# Nanobody contacts with a Brachyspira intermedia iron-sulfur cluster loop protein

The target is a protein from Brachyspira intermedia annotated as an iron-sulfur cluster loop, and the sequence used may be just one domain of it. Its binding site spans the N-terminal helix and several neighboring helices and loops, mixing acidic side chains with hydrophobic patches.

Target sequence: MDKRLELLLNKTEELFKNMKEVHFLYNKDGNTFLNKLEEYPHAFVLGCLMDVQMGSEKAWIIPYKIYKDLGHFDIYKLKDKGLNYYKDFFNNNGLHRFKNKKPEAFYDAIERIIKYYDGDASKIWENKPSSFLVVARFLEFKGCGQKVSSMATNILANQFKIEMSDYSSIDISADVHVIRVMYRLGFIEFERYNQL

The binder is a 122-residue nanobody (VHH). Both chains are numbered sequentially, without an antibody numbering scheme.

Starting design: QVQLVESGGGSVQPGESLRLSCQASGRLFSRMRMAWYRQAPGKQRELVARIGREGVTTYGDSAWGRFTISRDNTRNTVYLQMTSLNVEDTAVYYCNGRLFLGRYLASSLEYWGRGTQVTVSS

In silico complex, binder last:
């Protein structure tokens, strides 16, 4: 068991080293940061939420800028900074046009990842979920509509090559109302999102 | 098959310190993300601290400022140094290990120890 598992891990690591990073940014350090799905999976999620009505480079750099400002990206410490830190960050970093809704969504997402994903955003795509389920999980984030949810799931499946049990919801624009009805029809994972 | 064995639990008075250890069997410890969880009676299991393969740490609300997670890959051991203990820290503490099978497999194997009791009482 251990020897075969070790061999698998060695081959997986070799394959990983030879693959190109997913491109989000021309800033090399920020792009590498967004590719650290094991260490900082919430950076990817937070970046997705910022990529609405904002230039792509301006949106995707935000998690890295916060990391540089704080010297860490520990999601519990990010929560402890409080909403006002994020409002001030946006106001003071050339993002004043977004000084209310975007920092609120950013902070709400941190709280949601802690509450429903044990502080580990990789649980959104863990264990070969259906593409429908991943889209549905993203739709539960404040400010995350159909376009962002489909984009995030597409990046995970087609660029990061995260394995899913199907890919039908990536290639079809799913109606938000259809997805919400599926929550209410009692998928256990959907009820986790709605139970407090 | 990875086995995780916790030690170092016990009874202490408020304000005292304990160090928990968790030793992993086998050859894969250095490839694992390790964590400590705890569960008090009648409460949900909660994250205490997590440490990645490269040393990146995460501290849950209960541990922030008082507890330190560390690892020693040569001894296959993860530690939780707990200081300034109070009665709310009374719980069973569980070692957790997660072995990522690679980014492209989207899978991991998760391992739990049987737990060690920590009791803080005056």
């Amino acid at each position: 068991m251990d020897k075969r598992l070790e061999l698998l891990l060695n081959k997986t690591e070799e394959l990983f080293k030879n693959m190109k990073e997913v491109h989000f940014l021309y800033n090399k350090d920020g792009n590498t940061f967004l590719n650290k799905l094991e260490e900082y999976p919430h950076a990817f999620v937070l970046g997705c939420l910022m990529d609405v009505q904002m230039g792509s480079e301006k949106a995707w750099i935000i998690p890295y800028k916060i990391y540089k400002d704080l010297g860490h990206f520990d999601i519990y410490k990010l929560k402890d900074k409080g909403l006002n830190y994020y409002k001030d960050f946006f106001n003071n970093n050339g993002l004043h046009r977004f000084k209310n809704k975007k920092p609120e969504a950013f902070y709400d997402a941190i709280e949601r990842i802690i509450k429903y994903y044990d502080g580990d955003a990789s649980k959104i795509w863990e264990n070969k979920p259906s593409s429908f389920l991943v889209v549905a999980r993203f739709l539960e984030f404040k400010g995350c509509g159909q376009k962002v949810s489909s984009m995030a799931t597409n990046i995970l499946a087609n660029q990061f090559k995260i394995e899913m049990s199907d890919y039908s919801s990536i290639d079809i624009s799913a109606d938000v109302h259809v997805i919400r009805v599926m929550y209410r029809l009692g998928f256990i994972e959907f009820e986790r999102y709605n139970q407090l | 098959q990875v086995q995780l064995v916790e030690s170092g639990g016990g009874s202490v008075q408020p304000g005292e310190s304990l160090r928990l250890s968790c030793q992993a069997s086998g050859r894969l410890f250095s490839r694992m993300r390790m964590a400590w969880y705890r569960q008090a009676p009648g409460k949900q299991r909660e994250l205490v601290a997590r440490i990645g393969r490269e040393g990146v740490t995460t501290y849950g609300d209960s541990a922030w400022g008082r507890f330190t997670i560390s690892r020693d890959n040569t001894r296959n051991t993860v530690y939780l140094q707990m200081t300034s203990l109070n009665v709310e820290d009374t719980a069973v503490y569980y070692c957790n290990g997660r072995l990522f099978l690679g980014r492209y497999l989207a899978s991991s194997l998760e391992y739990w120890g049987r737990g060690t009791q920590v009791t803080v009482s005056s």

All structures and effects here come from computation, and none has been measured. Each step makes one change to the binder and is compared with the incumbent, the best design up to that point.

## CDR3 and the CDR2 face

The first step is Y111F, in CDR3, where the tyrosine only grazes the target's L5. The change seems to do nothing to predicted binding, and the starting design remains the incumbent. The phenylalanine has no lasting contact with the target, so the missing hydroxyl probably had little to contribute.

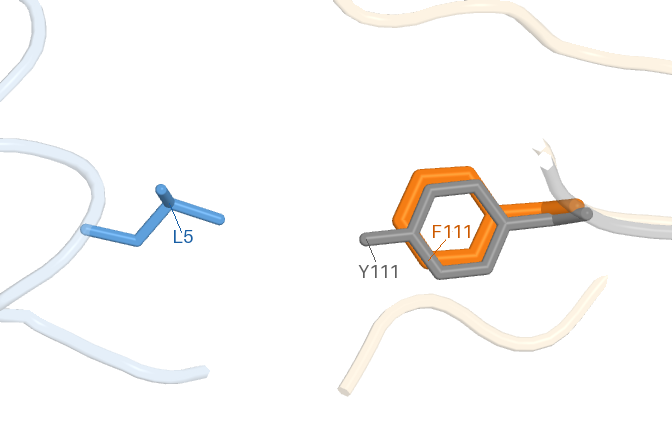
Y111F beside target L5, with the old side chain in gray, the new one in orange and target residues in blue. Each close-up shows one of several predicted models, with close polar atoms joined by dashes; the description keeps to bonds found in a majority of the models.

R50K changes a CDR2 arginine that hydrogen-bonds to the backbone of the target's D118. With this change, the target is predicted to find the binder a much looser partner, and R50 stays. The lysine forms a salt bridge with target D120, and binder L28 picks up target L9, but the backbone bond is gone and binder Y37 stops packing on D118. Positive charge alone is apparently insufficient here. Arginine's reach and flat array of hydrogen-bond donors may be what matters.

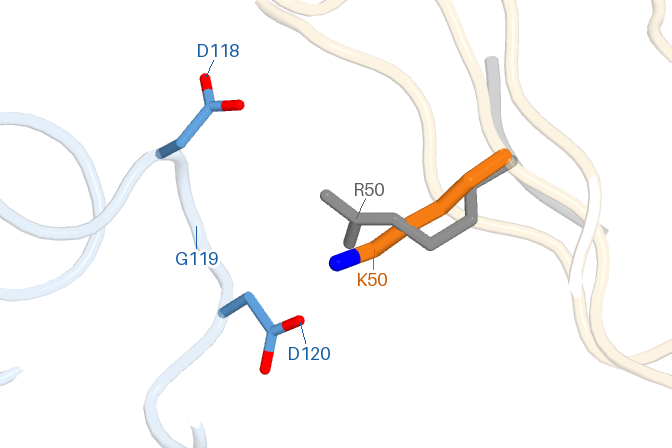
R50K with target D118, G119 and D120.

Y59L replaces a CDR2 residue whose backbone hydrogen-bonds to the target's D74. It is expected to leave the complex about as strong as before and is not kept. Leucine makes the same bond, and binder R50 adds one to the backbone of target G119. A main-chain contact can plausibly survive a different side chain.

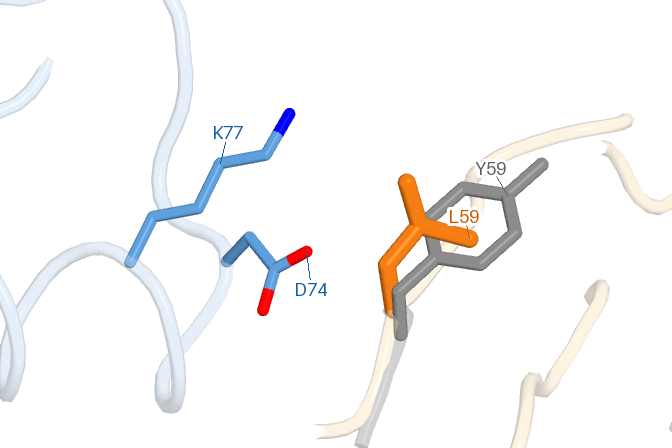
Y59L with target D74 and K77.

Y104W enlarges a CDR3 aromatic that packs against the target's L15, F16 and F160. The modelled interface is about as stable as before, so the incumbent stands. Tryptophan keeps F16 and trades the other two for target M19 and K161, while binder R50 again reaches the G119 backbone. One set of packing contacts seems to substitute for another.

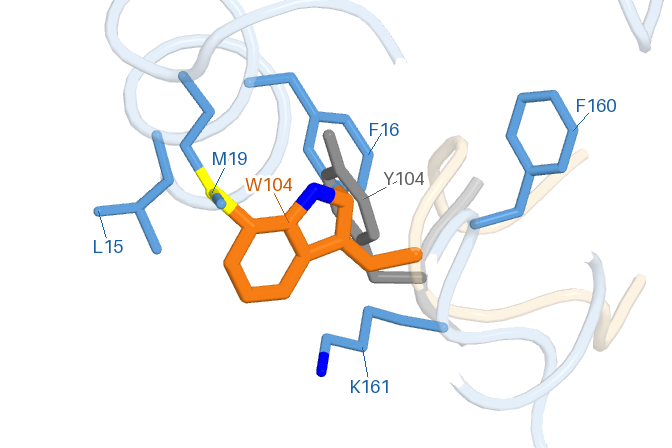
Y104W with target L15, F16, M19, F160 and K161.

V56R puts a long, charged side chain in place of a CDR2 valine resting on the target's Y40. The variant's predicted affinity sinks below the incumbent's, and it is dropped. Arginine still packs on Y40 and adds both packing and a salt bridge with target E39, but binder Y59 loses its backbone bond to target D74. The extra bulk may shift CDR2 enough to cost more than the ion pair returns.

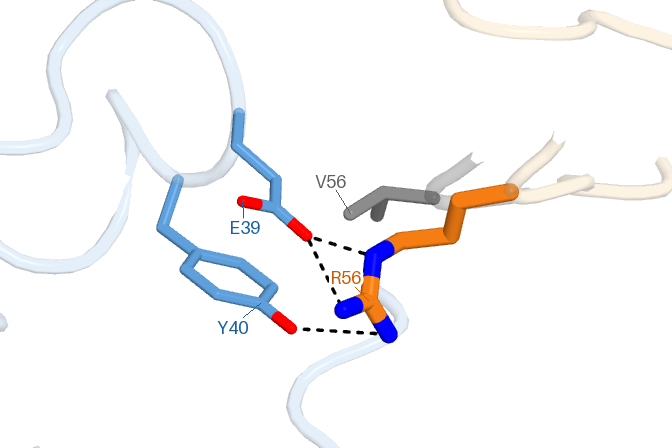
V56R with target E39 and Y40.

V56F tries an aromatic ring in place of the same valine on target Y40. The computed complex is much looser than the incumbent's, so valine remains. Phenylalanine packs on target E39 instead of Y40, and the bond from binder Y59 to target D74 again disappears. New contacts between binder L105 and target E38 and S122 do not make up for it. Both larger residues break the same bond, which suggests that position 56 has little room to spare.

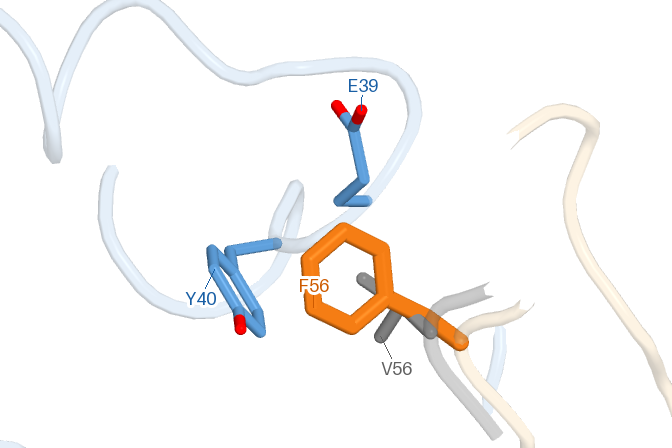
V56F with target E39 and Y40.

## The charged side chains of the CDRs

R103E reverses the charge of a CDR3 arginine that lies against the target's F16 and F160. The change seems to hurt predicted binding badly and is discarded. Glutamate only brushes target F16 and E38. Elsewhere, binder Q1 meets target M1, and binder R50 switches from the D118 backbone to that of G119. The likely costs are the lost packing and a negative charge brought to an already acidic surface.

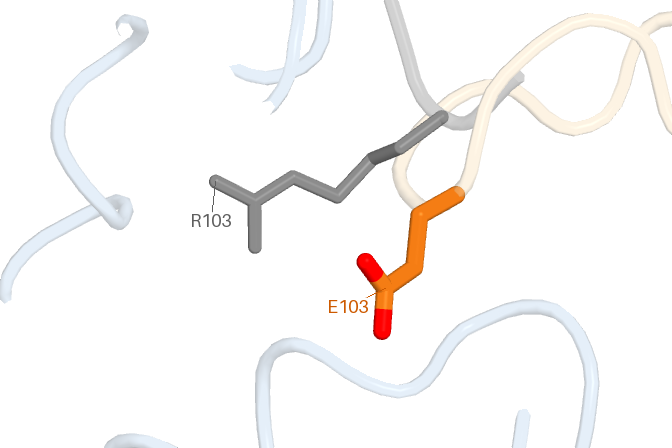
R103E, with the old binder overlaid on the new pose and no target residue near enough to draw.

R27H alters a CDR1 arginine that forms a salt bridge with the target's E6 but also sits near the like-charged K3. The target is predicted to find this binder an essentially unchanged partner, and the change is not adopted. Histidine makes only glancing contact with E6, and binder R50 again moves from target D118 to G119. Losing an attraction and a repulsion together may even out, or this exposed pairing may simply count for little.

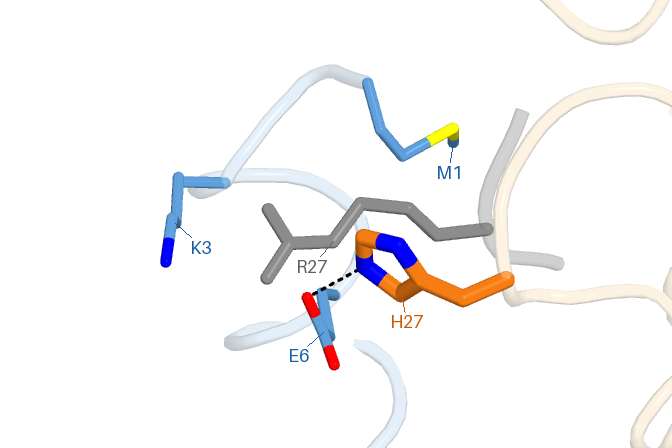
R27H with target M1, K3 and E6.

R50H returns to the arginine bonded to the backbone of target D118. It is expected to weaken the complex severely, so the incumbent holds. Histidine finds no steady partner on the target, probably because it is too short. Together with the lysine result, this points to a specific need for arginine.

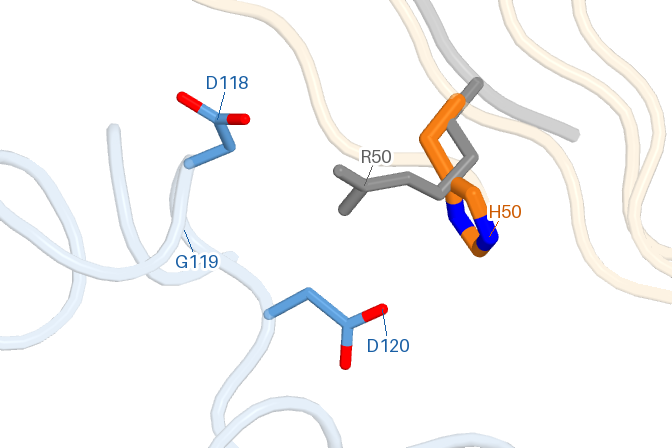
R50H with target D118, G119 and D120.

R53N removes a CDR2 arginine that forms salt bridges with the target's E13 and E38. The modelled interface is less stable, and R53 is retained. Asparagine holds no contact, binder R98 loses its salt bridge to target D120, and binder F100 leaves target E38. Binder Y104 gains contacts with target W125 and I162, and L105 with E38, without making up the difference. A short, neutral side chain presumably cannot stand in for a cation between two glutamates.

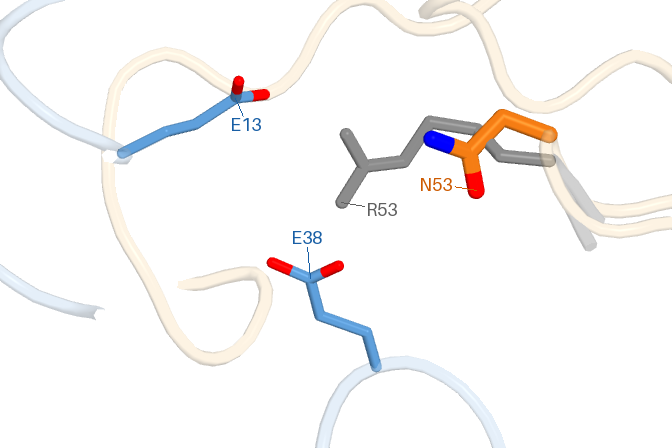
R53N with target E13 and E38.

R33N makes the same substitution in CDR1, where the arginine pairs with the target's D120. Predicted affinity stays level with the incumbent's, and the change is not carried forward. Asparagine only skims target E38, while binder L105 gains packing on target E38 and S122. That packing may compensate, or the bridge may be dispensable because binder R98 also pairs with D120 in the incumbent.

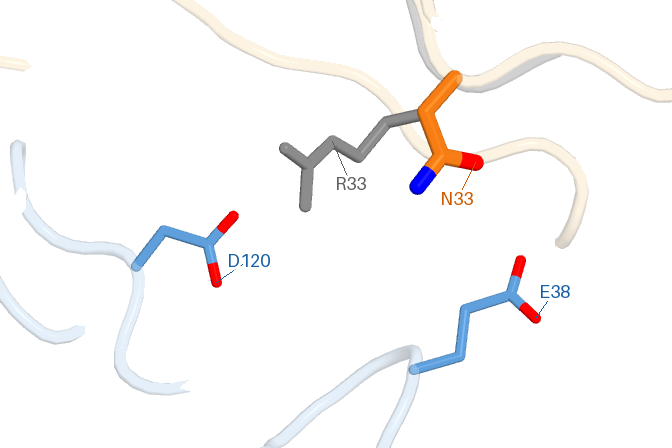
R33N with target E38 and D120.

## The CDR3 tip and the CDR1 edge

A106G removes a CDR3 methyl group that packs on the target's I162 and E163. The complex is predicted to be tighter, and this variant becomes the incumbent. Glycine gives up that packing and forms a backbone-to-backbone hydrogen bond with target N127. With no side chain and more freedom to turn, it probably lets the loop settle against the target's main chain.

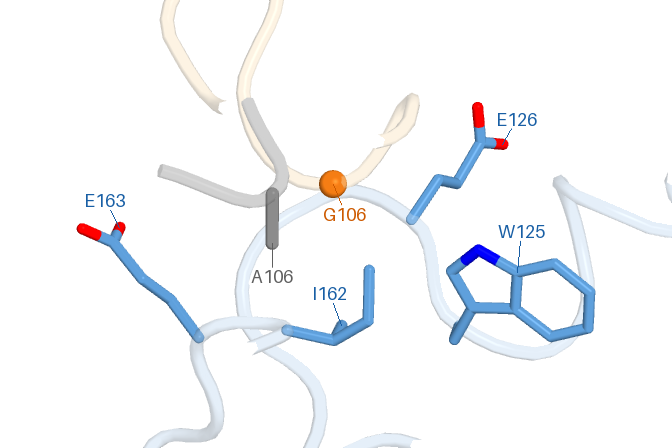
A106G with target W125, E126, I162 and E163.

L28F, made on the A106G design, enlarges a CDR1 leucine that touches the target's M1, L5, E6 and L9. The change seems to make no difference to predicted binding and is left out. Phenylalanine covers nearly the same stretch, with D2 in place of M1. Binder Q1 gains a backbone bond to target D2 and binder L109 packs on target L5, but binder R31 loses its salt bridge to target E13. The gains and the loss may cancel.

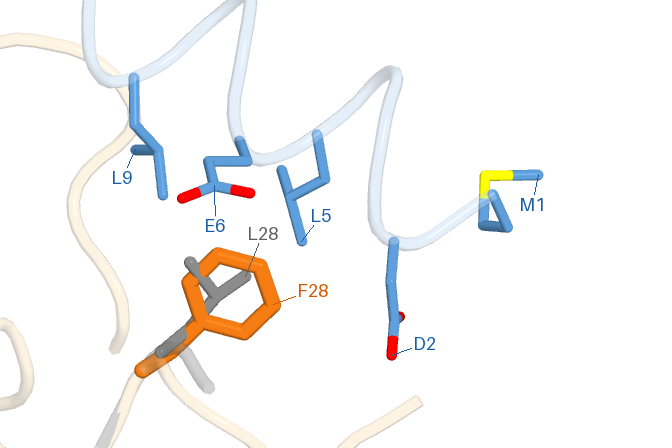
L28F with target M1, D2, L5, E6 and L9.

L105P changes the CDR3 leucine beside the new glycine, which in the incumbent packs on the target's E38 and S122. The target is predicted to find this binder a tighter partner, making L105P/A106G the incumbent. Proline keeps both contacts, adds target L37, and hydrogen-bonds through its backbone to target W125. Binder R103 now bonds to the backbone of target M19, binder Y104 bonds to target N35, and framework W64 packs on target K77. Proline's ring restricts the backbone and may hold the loop in a shape that suits these contacts.

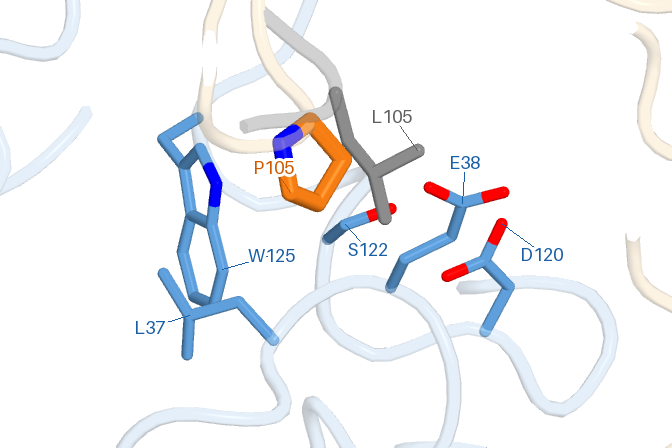
L105P with target L37, E38, D120, S122 and W125.

Y104W is now tried in the reshaped loop, where the tyrosine hydrogen-bonds to the target's N35 and packs on L37 and F160. It is expected to weaken the complex, and tyrosine stays. Tryptophan keeps the packing but bonds to the backbone of N35 instead. The contacts differ too little to explain the loss clearly. Since the same change was neutral earlier, the loop may now place this residue where tyrosine fits better.

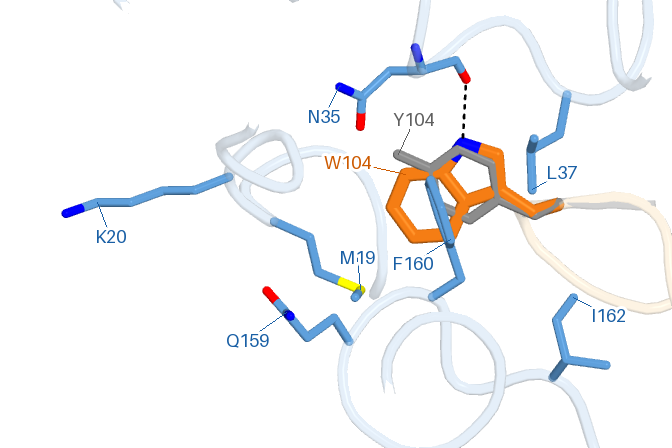
Y104W with target M19, K20, N35, L37, Q159, F160 and I162.

R27H also returns, with the arginine still paired to the target's E6. The modelled interface is about as stable as before, and the incumbent is unchanged. Histidine lightly touches target K3 and E6, and binder R50 regains a bond to the backbone of target D118. No clash with K3 is relieved this time, which favors the idea that the salt bridge is worth little.

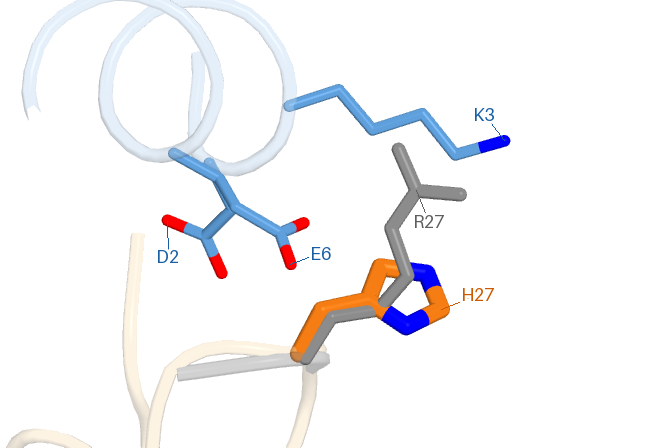
R27H with target D2, K3 and E6.

R27S puts a small polar residue in place of that arginine and its bridge to target E6. Predicted affinity stays level with the incumbent's, so R27 remains. Serine hydrogen-bonds to E6. With arginine, histidine and serine faring alike, this position appears permissive.

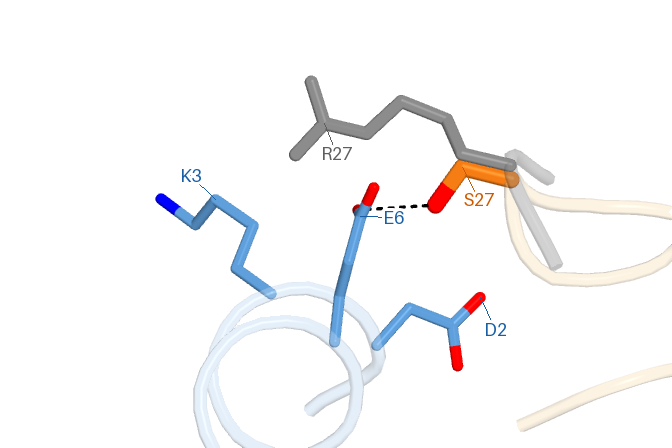
R27S with target D2, K3 and E6.

R103P replaces the CDR3 arginine that now packs on the target's F16 and M19 and bonds to the M19 backbone. The computed complex is little different from the incumbent's, and the change is not kept. Proline retains the F16 packing, while binder Y104 takes up contact with target M19 and loses its bond to target N35. In this loop, position 103 evidently needs no positive charge. Glutamate, tried on the earlier loop, probably suffered from its negative charge and poor contact with F16.

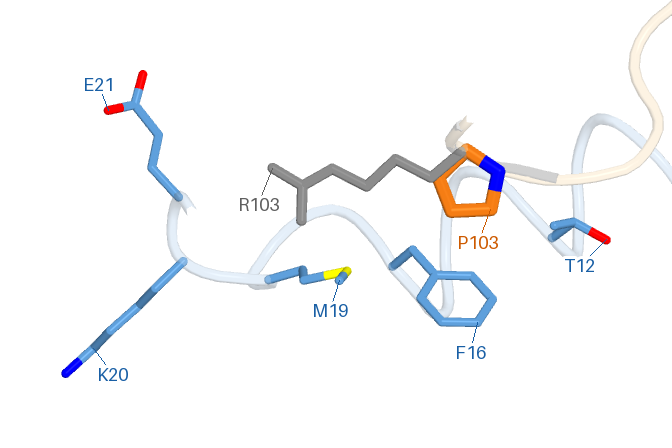
R103P with target T12, F16, M19, K20 and E21.

## The interface as a whole

The best design is the starting nanobody with L105P/A106G. It is predicted to bind far better than the start, and its interface is modelled with confidence.

Final design: QVQLVESGGGSVQPGESLRLSCQASGRLFSRMRMAWYRQAPGKQRELVARIGREGVTTYGDSAWGRFTISRDNTRNTVYLQMTSLNVEDTAVYYCNGRLFLGRYPGSSLEYWGRGTQVTVSS

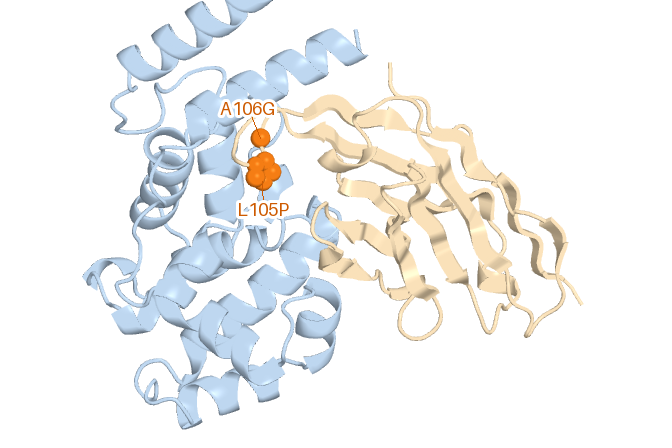
The whole final complex, with the target in pale blue, the binder in pale orange and the side chains that differ from the start as orange spheres.

The predictions favor a CDR3 tip that can meet the target's loop at W125 and N127 through backbone hydrogen bonds, as P105 and G106 do. Next to them, they favor tyrosine at binder position 104, against target N35, L37 and F160, and a residue at 103 that packs on target F16, either arginine or proline.

In CDR2, they favor arginine at 50 for the target's D118–G119 backbone, arginine at 53 for target E38, and a compact valine at 56 against target Y40. Binder positions 27, 28, 33, 59 and 111 tolerate the changes tried, so not every salt bridge appears to carry weight. The changes to avoid are lysine or histidine at 50, a short neutral residue at 53, bulky side chains at 56, an acid at 103, and tryptophan at 104 once the proline-glycine pair is in place.